Target, a thioesterase from Calditrichota: MARMGIAIPEGTPFQCRIPVRITDINYGGHLGNDSYLSILHDVRVRWLNALGYSELDIEGVGMVMNEALLQYKSEVFYPDTLLCSLFVDNVTRVGFDLVYVLESEQRGKRALIAKTGQVFYDYHKKKVARTPALFRERFA

Starting antibody Fv, heavy (HC) and light (LC) variable domains: VH: EVQLQESGPGLVKPSETLSLTCTVSGDLVRNRNWNWIRQPPGRALEWMGYIQPSGYTNYSLSLRSRITISRDTSKNQYSLRLSSVTAADTAMYYCALLIVEGRVLAYWGQGTTVTVSS VL: DIVLTQSPSSLSASVGDRVTITCRASESVDFLFYSFLHWFQQKPGKAPKLLIYLASNLQSGVPSRFSGSGSGTDFTLTISSLQPEDFATYYCQQGFSPRYTFGQGTKLEIK

Here is the predicted structure of the unmutated complex.
């Protein structure tokens, strides 16, 4: 049986720390698989803001996430902090991928590897937009 | 705390180029989204454009053919050039900082008046 | 571009009055859980001062008599008990579009 794999890109990632909240914990006593999507969104917004961007304005256009692949590596519990690394990958004419590596600080283990697909989007015209030129120059 | 101060000529002749500079302290001009806004006497605020950390500029549609925003990171300044001015360009001109988390023009300079007259 | 229309364009009121100013956007300014609509106060000869950000959040140092509400296209700034220092012009600003716009302003005058 073939396994899905996420290659971690080369280069210096964006890094941040996300505290695990009690509301992230599911009834089974660990960080819920669905809670990760909200955490990845927080990491993505932090990355954009550090570049002076937002999801509504990356060189005059916005973006939308249209794909997600999550590989759960180990359980995470409360309290803890997730050490997050984010890499830009696969810059295309209209989008890009993000690869996330999340590690539990308390347990010293990899918690998650994930990939999200984003497309550039003009929220005013409601149409897919081309990848901004300076973004492509920086991350392609 | 960030502070912004506009400077430049208060009088510009019609058909010439209006040129203003905003001096920034308390933050690096390279790192933020910097804006120009104007206000004709007795009228509403008009957003003119911005420059992002990447160097990308975005302008209001009505001014796009005449406006240039640029920055000088060595002097920690950014600038406005508006070509082919007319009396309609007479206004108070403000520089302002966008806070990207809320996309709000939160910090403003005191403003400088520019009059376009013969 | 997103057009912001304020109502009324001007009004007269007395100290102690409750004042309501509206801002209507030509299209929704909402994104996810937030409305990208902000309110400013401007006194003559001065730069605008931020009062309310993201529709309902009171900026630090702004008196609690100011409040904001609304979502989508319809927004309201309320002053619950007007003070002498509140006579000014008020503007809304949208941050949804990369090309920011302001409302035409509402001038609040002493009666």

The site centers on a target loop running from G52 to G60, which includes an exposed L56 and the acidic E55, D57 and E59. Around it lie Y123 and H124, also in a loop, and the helical residues H41, N49 and L134. Antibody residues carry the prefix HC or LC and are numbered sequentially along each chain; residues without a prefix belong to the target.

Nothing here is measured: the structures are predicted, and each effect reflects a computed assessment of the modelled interface. Every mutant is made from, and compared with, the parent, meaning the best design so far.

The first mutant combines HC Y50→Q with HC E101→Y and ranks far worse. In the parent, HC Y50 in CDR-H2 hydrogen bonds to D57, while HC E101 in CDR-H3 rests against N49. The mutant cannot be placed reliably on the target, so its contacts are unknown. A shorter glutamine might not reach D57, and a tyrosine might crowd N49, but the two effects cannot be separated.

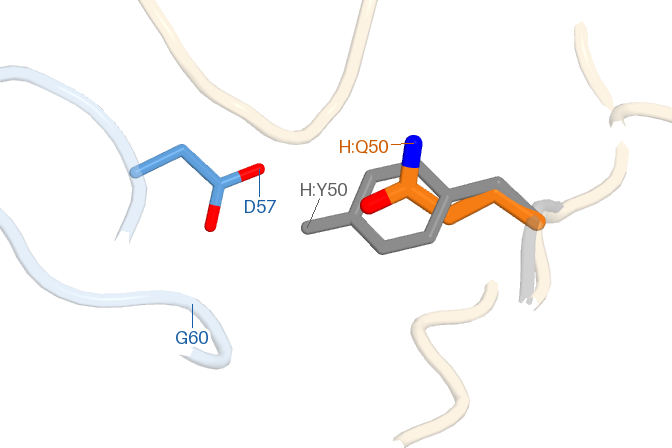
HC Y50→Q overlaid on the parent's pose near D57 and G60, with the old side chain gray, the new one orange and target residues blue. The close-ups each come from a single predicted structure, whose polar contacts are dashed; a bond that most other predictions lack is treated as absent in the text.

HC V100→A is predicted to be severely damaging. This CDR-H3 valine sits against N49 and G52, and with alanine the binding mode becomes uncertain. Glycine has no side chain, so a compact, branched group can lie close to the target backbone there. Trimming the valine probably loses that close fit.

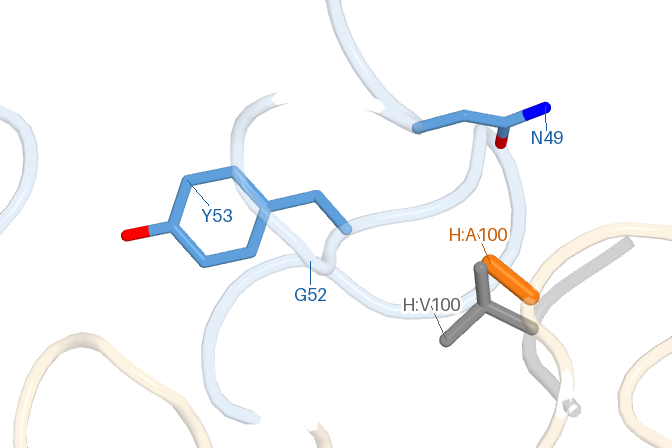
HC V100→A beside N49, G52 and Y53.

Predicted affinity is much lower with LC F36→A. The CDR-L1 phenylalanine is part of an aromatic cluster around L56, along with LC F31 and LC F96. No dependable complex emerges once the ring is gone. An exposed leucine offers a binder nonpolar surface to bury, and alanine is likely too small to cover its share.

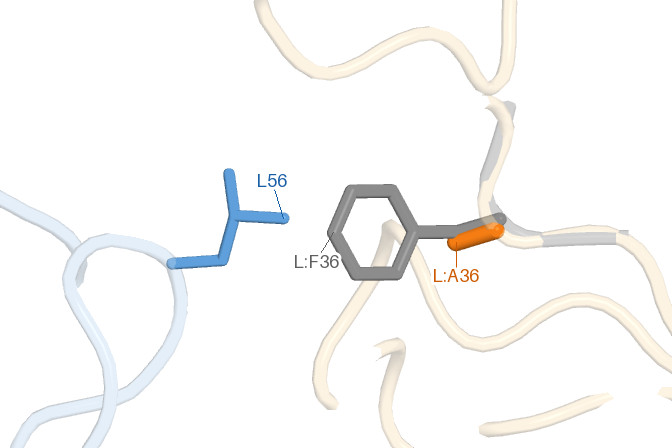
LC F36→A next to L56, superimposed on the parent's pose.

The calculation strongly disfavors HC E101→H. The glutamate's contact with N49 gives way to a model with no trustworthy placement of the antibody. Histidine removes the negative charge and substitutes a rigid ring for a flexible chain, and either could matter, though the modest original contact does not explain so large a loss. It does suggest that the tyrosine tried here earlier could have been harmful by itself.

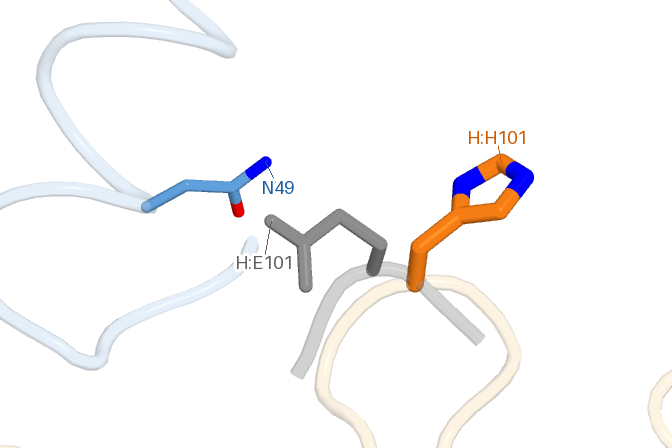
HC E101→H alongside N49.

HC R32→H is predicted to be tolerated, ranking about level with the parent. Neither arginine nor histidine makes a persistent contact with the target from this CDR-H1 position, so the change in size and charge has little to act on. With no gain, the edit is not carried forward.

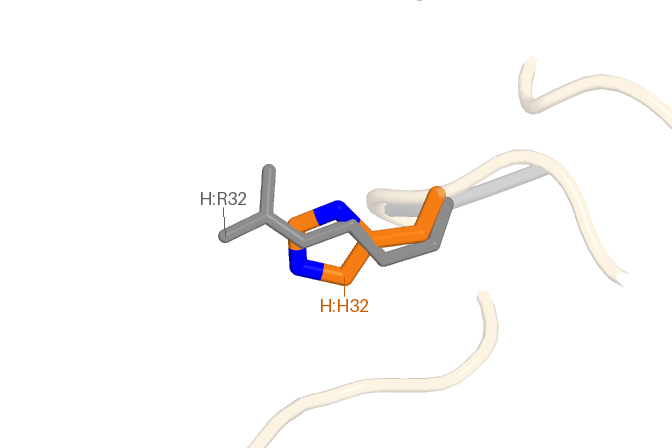
HC R32→H, with no target residue near enough to draw.

With LC F31→W, the design ranks worse. The phenylalanine in CDR-L1 lies against E55, L56 and Y123. Tryptophan keeps all of these and adds a hydrogen bond to Y123, so the contacts alone do not account for the decline. The larger ring may fit the space less comfortably, and an added hydrogen bond need not repay such a cost.

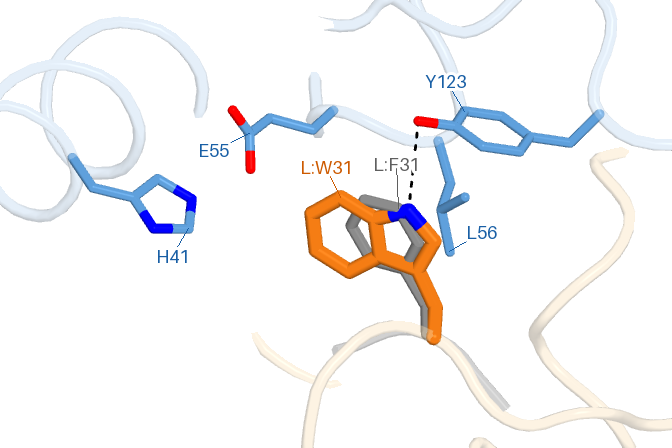
LC F31→W among H41, E55, L56 and Y123.

LC F96→Y lowers predicted affinity. In CDR-L3, the phenylalanine spans L56 and Y123, whereas tyrosine holds on to L56 but loses Y123. Its hydroxyl finds no hydrogen bond on the target and may push the ring out of position, which suggests that this spot suits a wholly nonpolar ring.

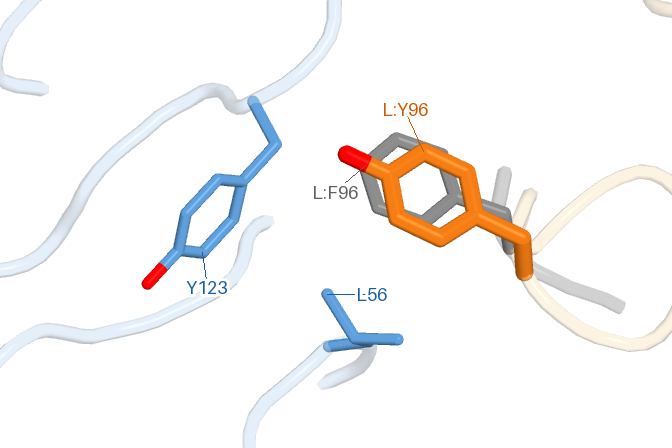
LC F96→Y with L56 and Y123.

HC V100→Q is heavily disfavored by the calculation. Where valine nestles against N49 and G52, the longer, polar glutamine yields no credible docked arrangement. Since both a smaller and a longer side chain fare badly, the position seems to need something close to valine's compact, nonpolar shape.

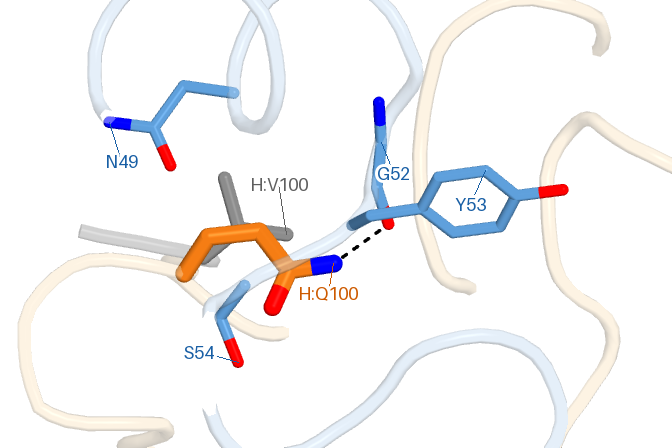
HC V100→Q near N49, G52, Y53 and S54.

Predicted affinity is essentially unchanged by LC L32→A. This CDR-L1 leucine only grazes H41 and E55, and alanine has no lasting contact with the target. Although it directly follows LC F31, the leucine appears to be peripheral and to contribute little. The parent keeps it.

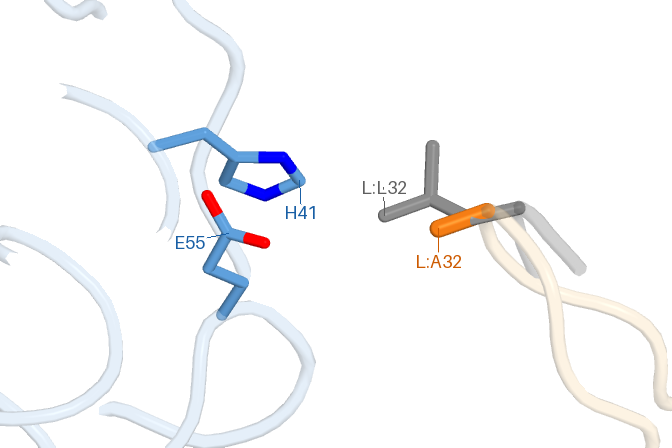
LC L32→A by H41 and E55.

Together, HC Y56→K and LC F96→V are predicted to be very damaging. HC Y56 in CDR-H2 lies across E59 and G60 and hydrogen bonds to the E59 backbone, while LC F96 covers L56 and Y123. The mutant's position on the target is unresolved. Each edit removes an aromatic ring from a different part of the interface, and either or both could be responsible.

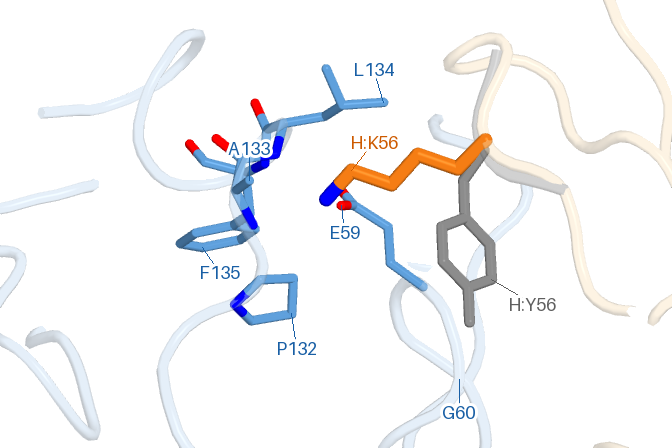
HC Y56→K set onto the parent's pose, near E59, G60 and P132 to F135.

A mutant carrying HC S54→Y and HC Y56→R ranks much worse. The small CDR-H2 serine originally touches L134, and HC Y56 holds the E59–G60 stretch, but the new model is too uncertain to show what replaces these contacts. Arginine might seem a natural partner for E59, yet the tyrosine's hydrogen bond is to the backbone and does not rely on charge. Crowding near L134 by the new tyrosine is another possible cause.

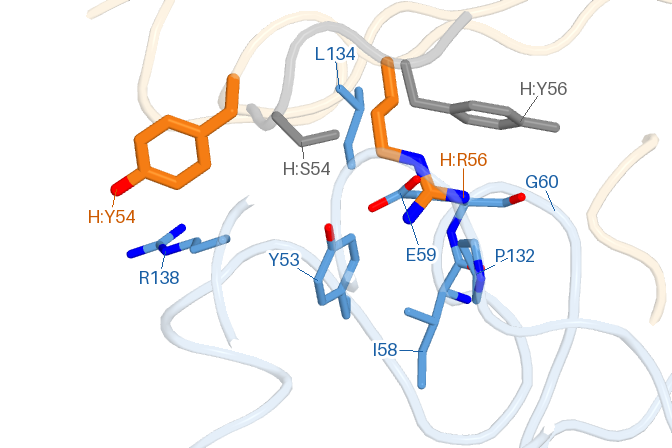
HC S54→Y and HC Y56→R overlaid on the parent's pose, with surrounding residues including E59, G60 and L134.

LC E27→Y leaves the ranking about where it was. The CDR-L1 glutamate hydrogen bonds to H124, and tyrosine instead leans against that histidine. One kind of contact seems to substitute for the other, as can happen at the edge of an interface. The edit is not retained.

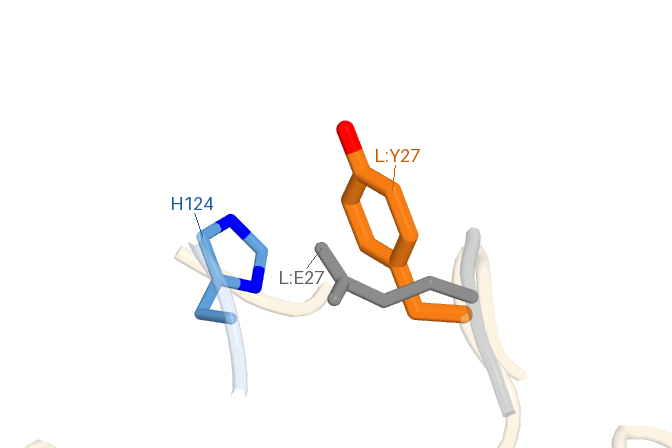
LC E27→Y next to H124.

The pair HC V29→I and HC R103→Q is predicted to be tolerated, without improving on the parent. HC position 29, in CDR-H1, has no consistent target contact with either residue. In CDR-H3, HC R103 hydrogen bonds to the target's S54, rests on L56 and forms a salt bridge with D57. Glutamine keeps the hydrogen bond and lies against S54 and L56, but gives up the salt bridge, which therefore looks dispensable in this setting.

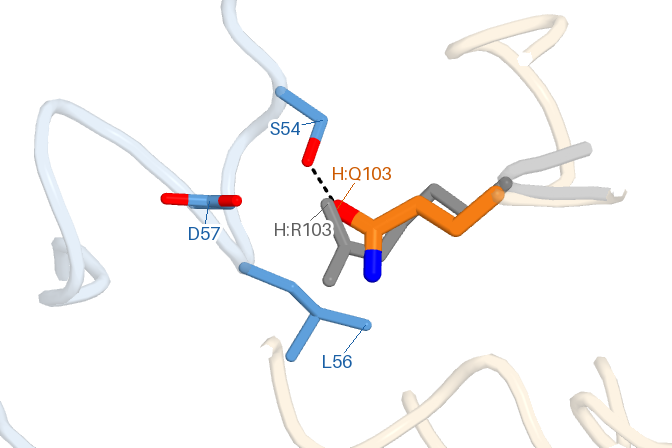
HC R103→Q facing S54, L56 and D57.

Combining HC Y56→K with LC L32→M gives far lower predicted affinity. The parent has the tyrosine on E59 and G60 and the leucine just brushing H41 and E55; the mutant has no convincing bound orientation. Because LC L32 tolerates alanine and every mutant lacking HC Y56 fares badly, the lost tyrosine is the likelier cause. HC Y56 is never edited alone, however, so this remains an inference.

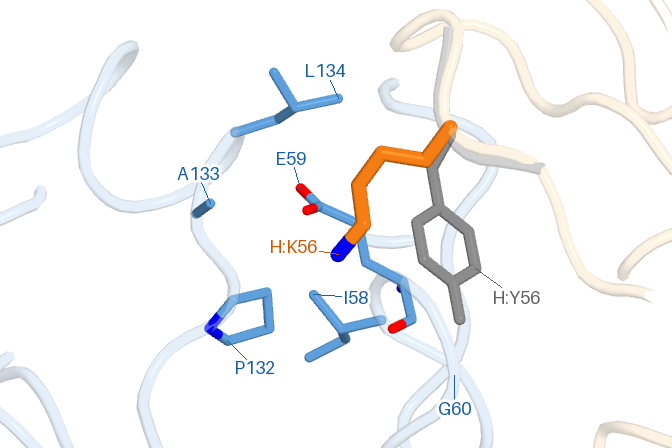
HC Y56→K placed on the parent's pose, near I58 to G60 and P132 to L134.

HC R103→M is favored by the calculation, and this mutant becomes the parent. Arginine's hydrogen bond to S54 and salt bridge to D57 disappear, and methionine only skims S54, L56 and D57. The contacts offer no clear reason for the gain. Partly burying a charged group costs favorable interactions with water, so arginine's bonds may do little more than pay for its burial, which would also fit the neutral result for the glutamine-containing mutant.

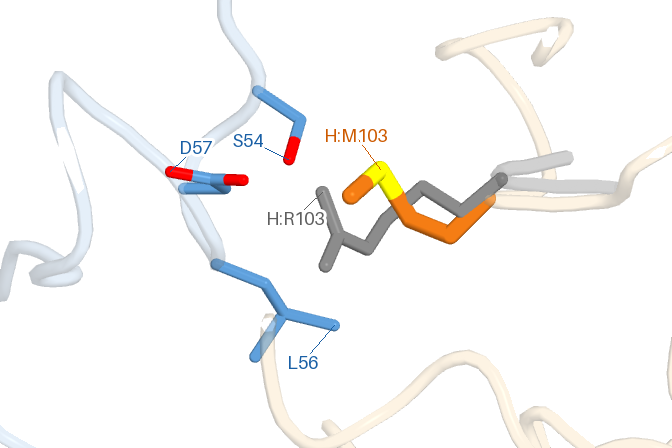
HC R103→M close to S54, L56 and D57.

On this new parent, HC M103→R with LC Y100→L is predicted to be advantageous, and both edits are carried forward. In place of methionine's light touch, the restored arginine lies against L56 and D57 and regains the salt bridge, though not the hydrogen bond to S54. LC Y100 in CDR-L3 makes only marginal contact with D57, and leucine makes none that persists.

Since HC R103 is the starting residue, this mutant differs from the start only by LC Y100→L, and it also ranks better than the start. That gain belongs to the leucine and appears indirect, perhaps through leaving neighboring side chains more room around D57. Whether arginine or methionine is the better companion for the leucine is untested.

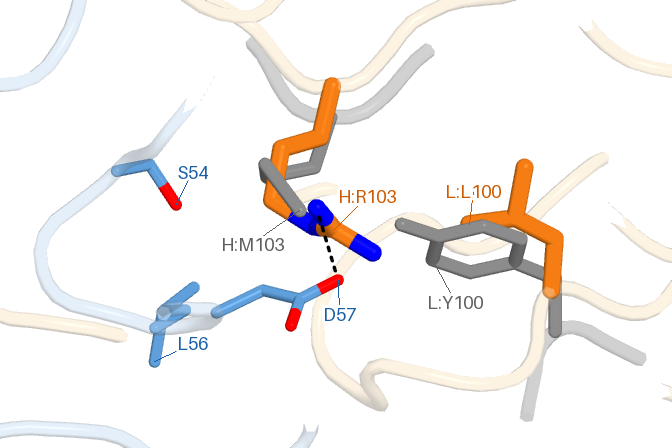
HC M103→R and LC Y100→L, shown with S54, L56 and D57.

HC Q52→L ranks worse than the parent, which stays in place. The CDR-H2 glutamine lies against Y53 and hydrogen bonds to both D57 and the E59 backbone. Leucine touches Y53 and E59 but cannot form those bonds. A new hydrogen bond from HC S54 to E59 is apparently not enough to compensate, suggesting that this part of the loop prefers a polar partner.

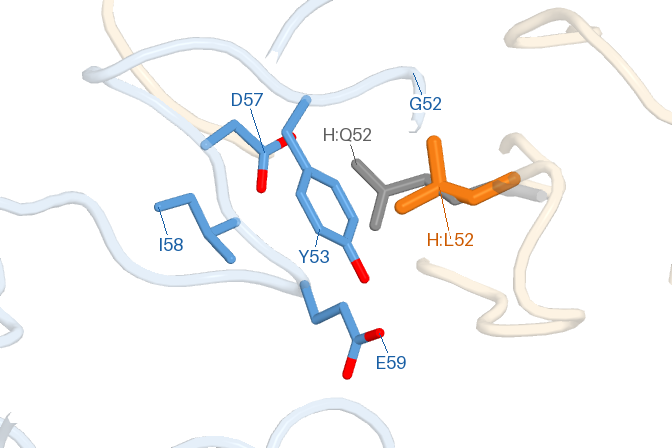
HC Q52→L amid G52, Y53, D57, I58 and E59.

The best design overall is the starting antibody with the single edit LC Y100→L, and its interface is predicted with confidence.

Final sequences: VH: EVQLQESGPGLVKPSETLSLTCTVSGDLVRNRNWNWIRQPPGRALEWMGYIQPSGYTNYSLSLRSRITISRDTSKNQYSLRLSSVTAADTAMYYCALLIVEGRVLAYWGQGTTVTVSS VL: DIVLTQSPSSLSASVGDRVTITCRASESVDFLFYSFLHWFQQKPGKAPKLLIYLASNLQSGVPSRFSGSGSGTDFTLTISSLQPEDFATYYCQQGFSPRLTFGQGTKLEIK

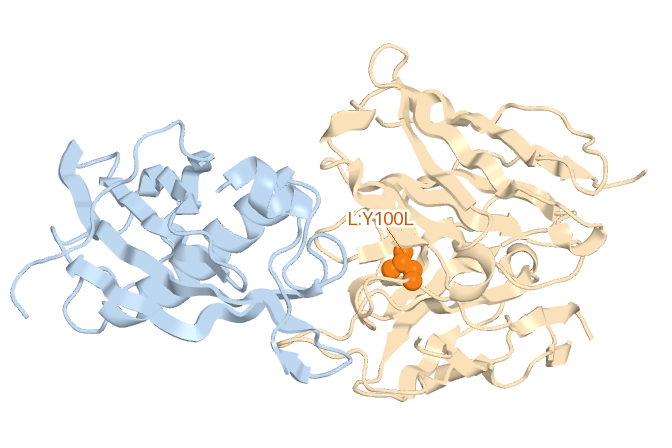
The whole final complex, with the target pale blue, the antibody pale orange and the side chain that differs from the start as orange spheres.

For this target, the predictions favor a binder that surrounds L56 with nonpolar rings and meets the nearby acidic residues and backbone with hydrogen bonds. Phenylalanine is preferred at LC 31, 36 and 96, with LC F31 and LC F96 also reaching Y123. Against N49 and G52, the preference is for a compact valine at HC 100 and for keeping glutamate at HC 101. HC Q52 supplies hydrogen bonds to D57 and the E59 backbone. The tyrosines at HC 50, bonded to D57, and HC 56, lying over E59 and G60, also look worth keeping, although that evidence comes only from paired edits.

There is more freedom at HC 103, where arginine, methionine and glutamine are all workable in the models and a salt bridge to D57 is optional. HC 32, LC 27 and LC 32 each accept a substitution with little change, and leucine is favored over tyrosine at LC 100. The predictions argue against shrinking or enlarging the rings around L56, changing the size of HC V100, putting a ring at HC 101, making HC 52 nonpolar, or trading HC Y56 for a positive charge simply because the target loop is acidic.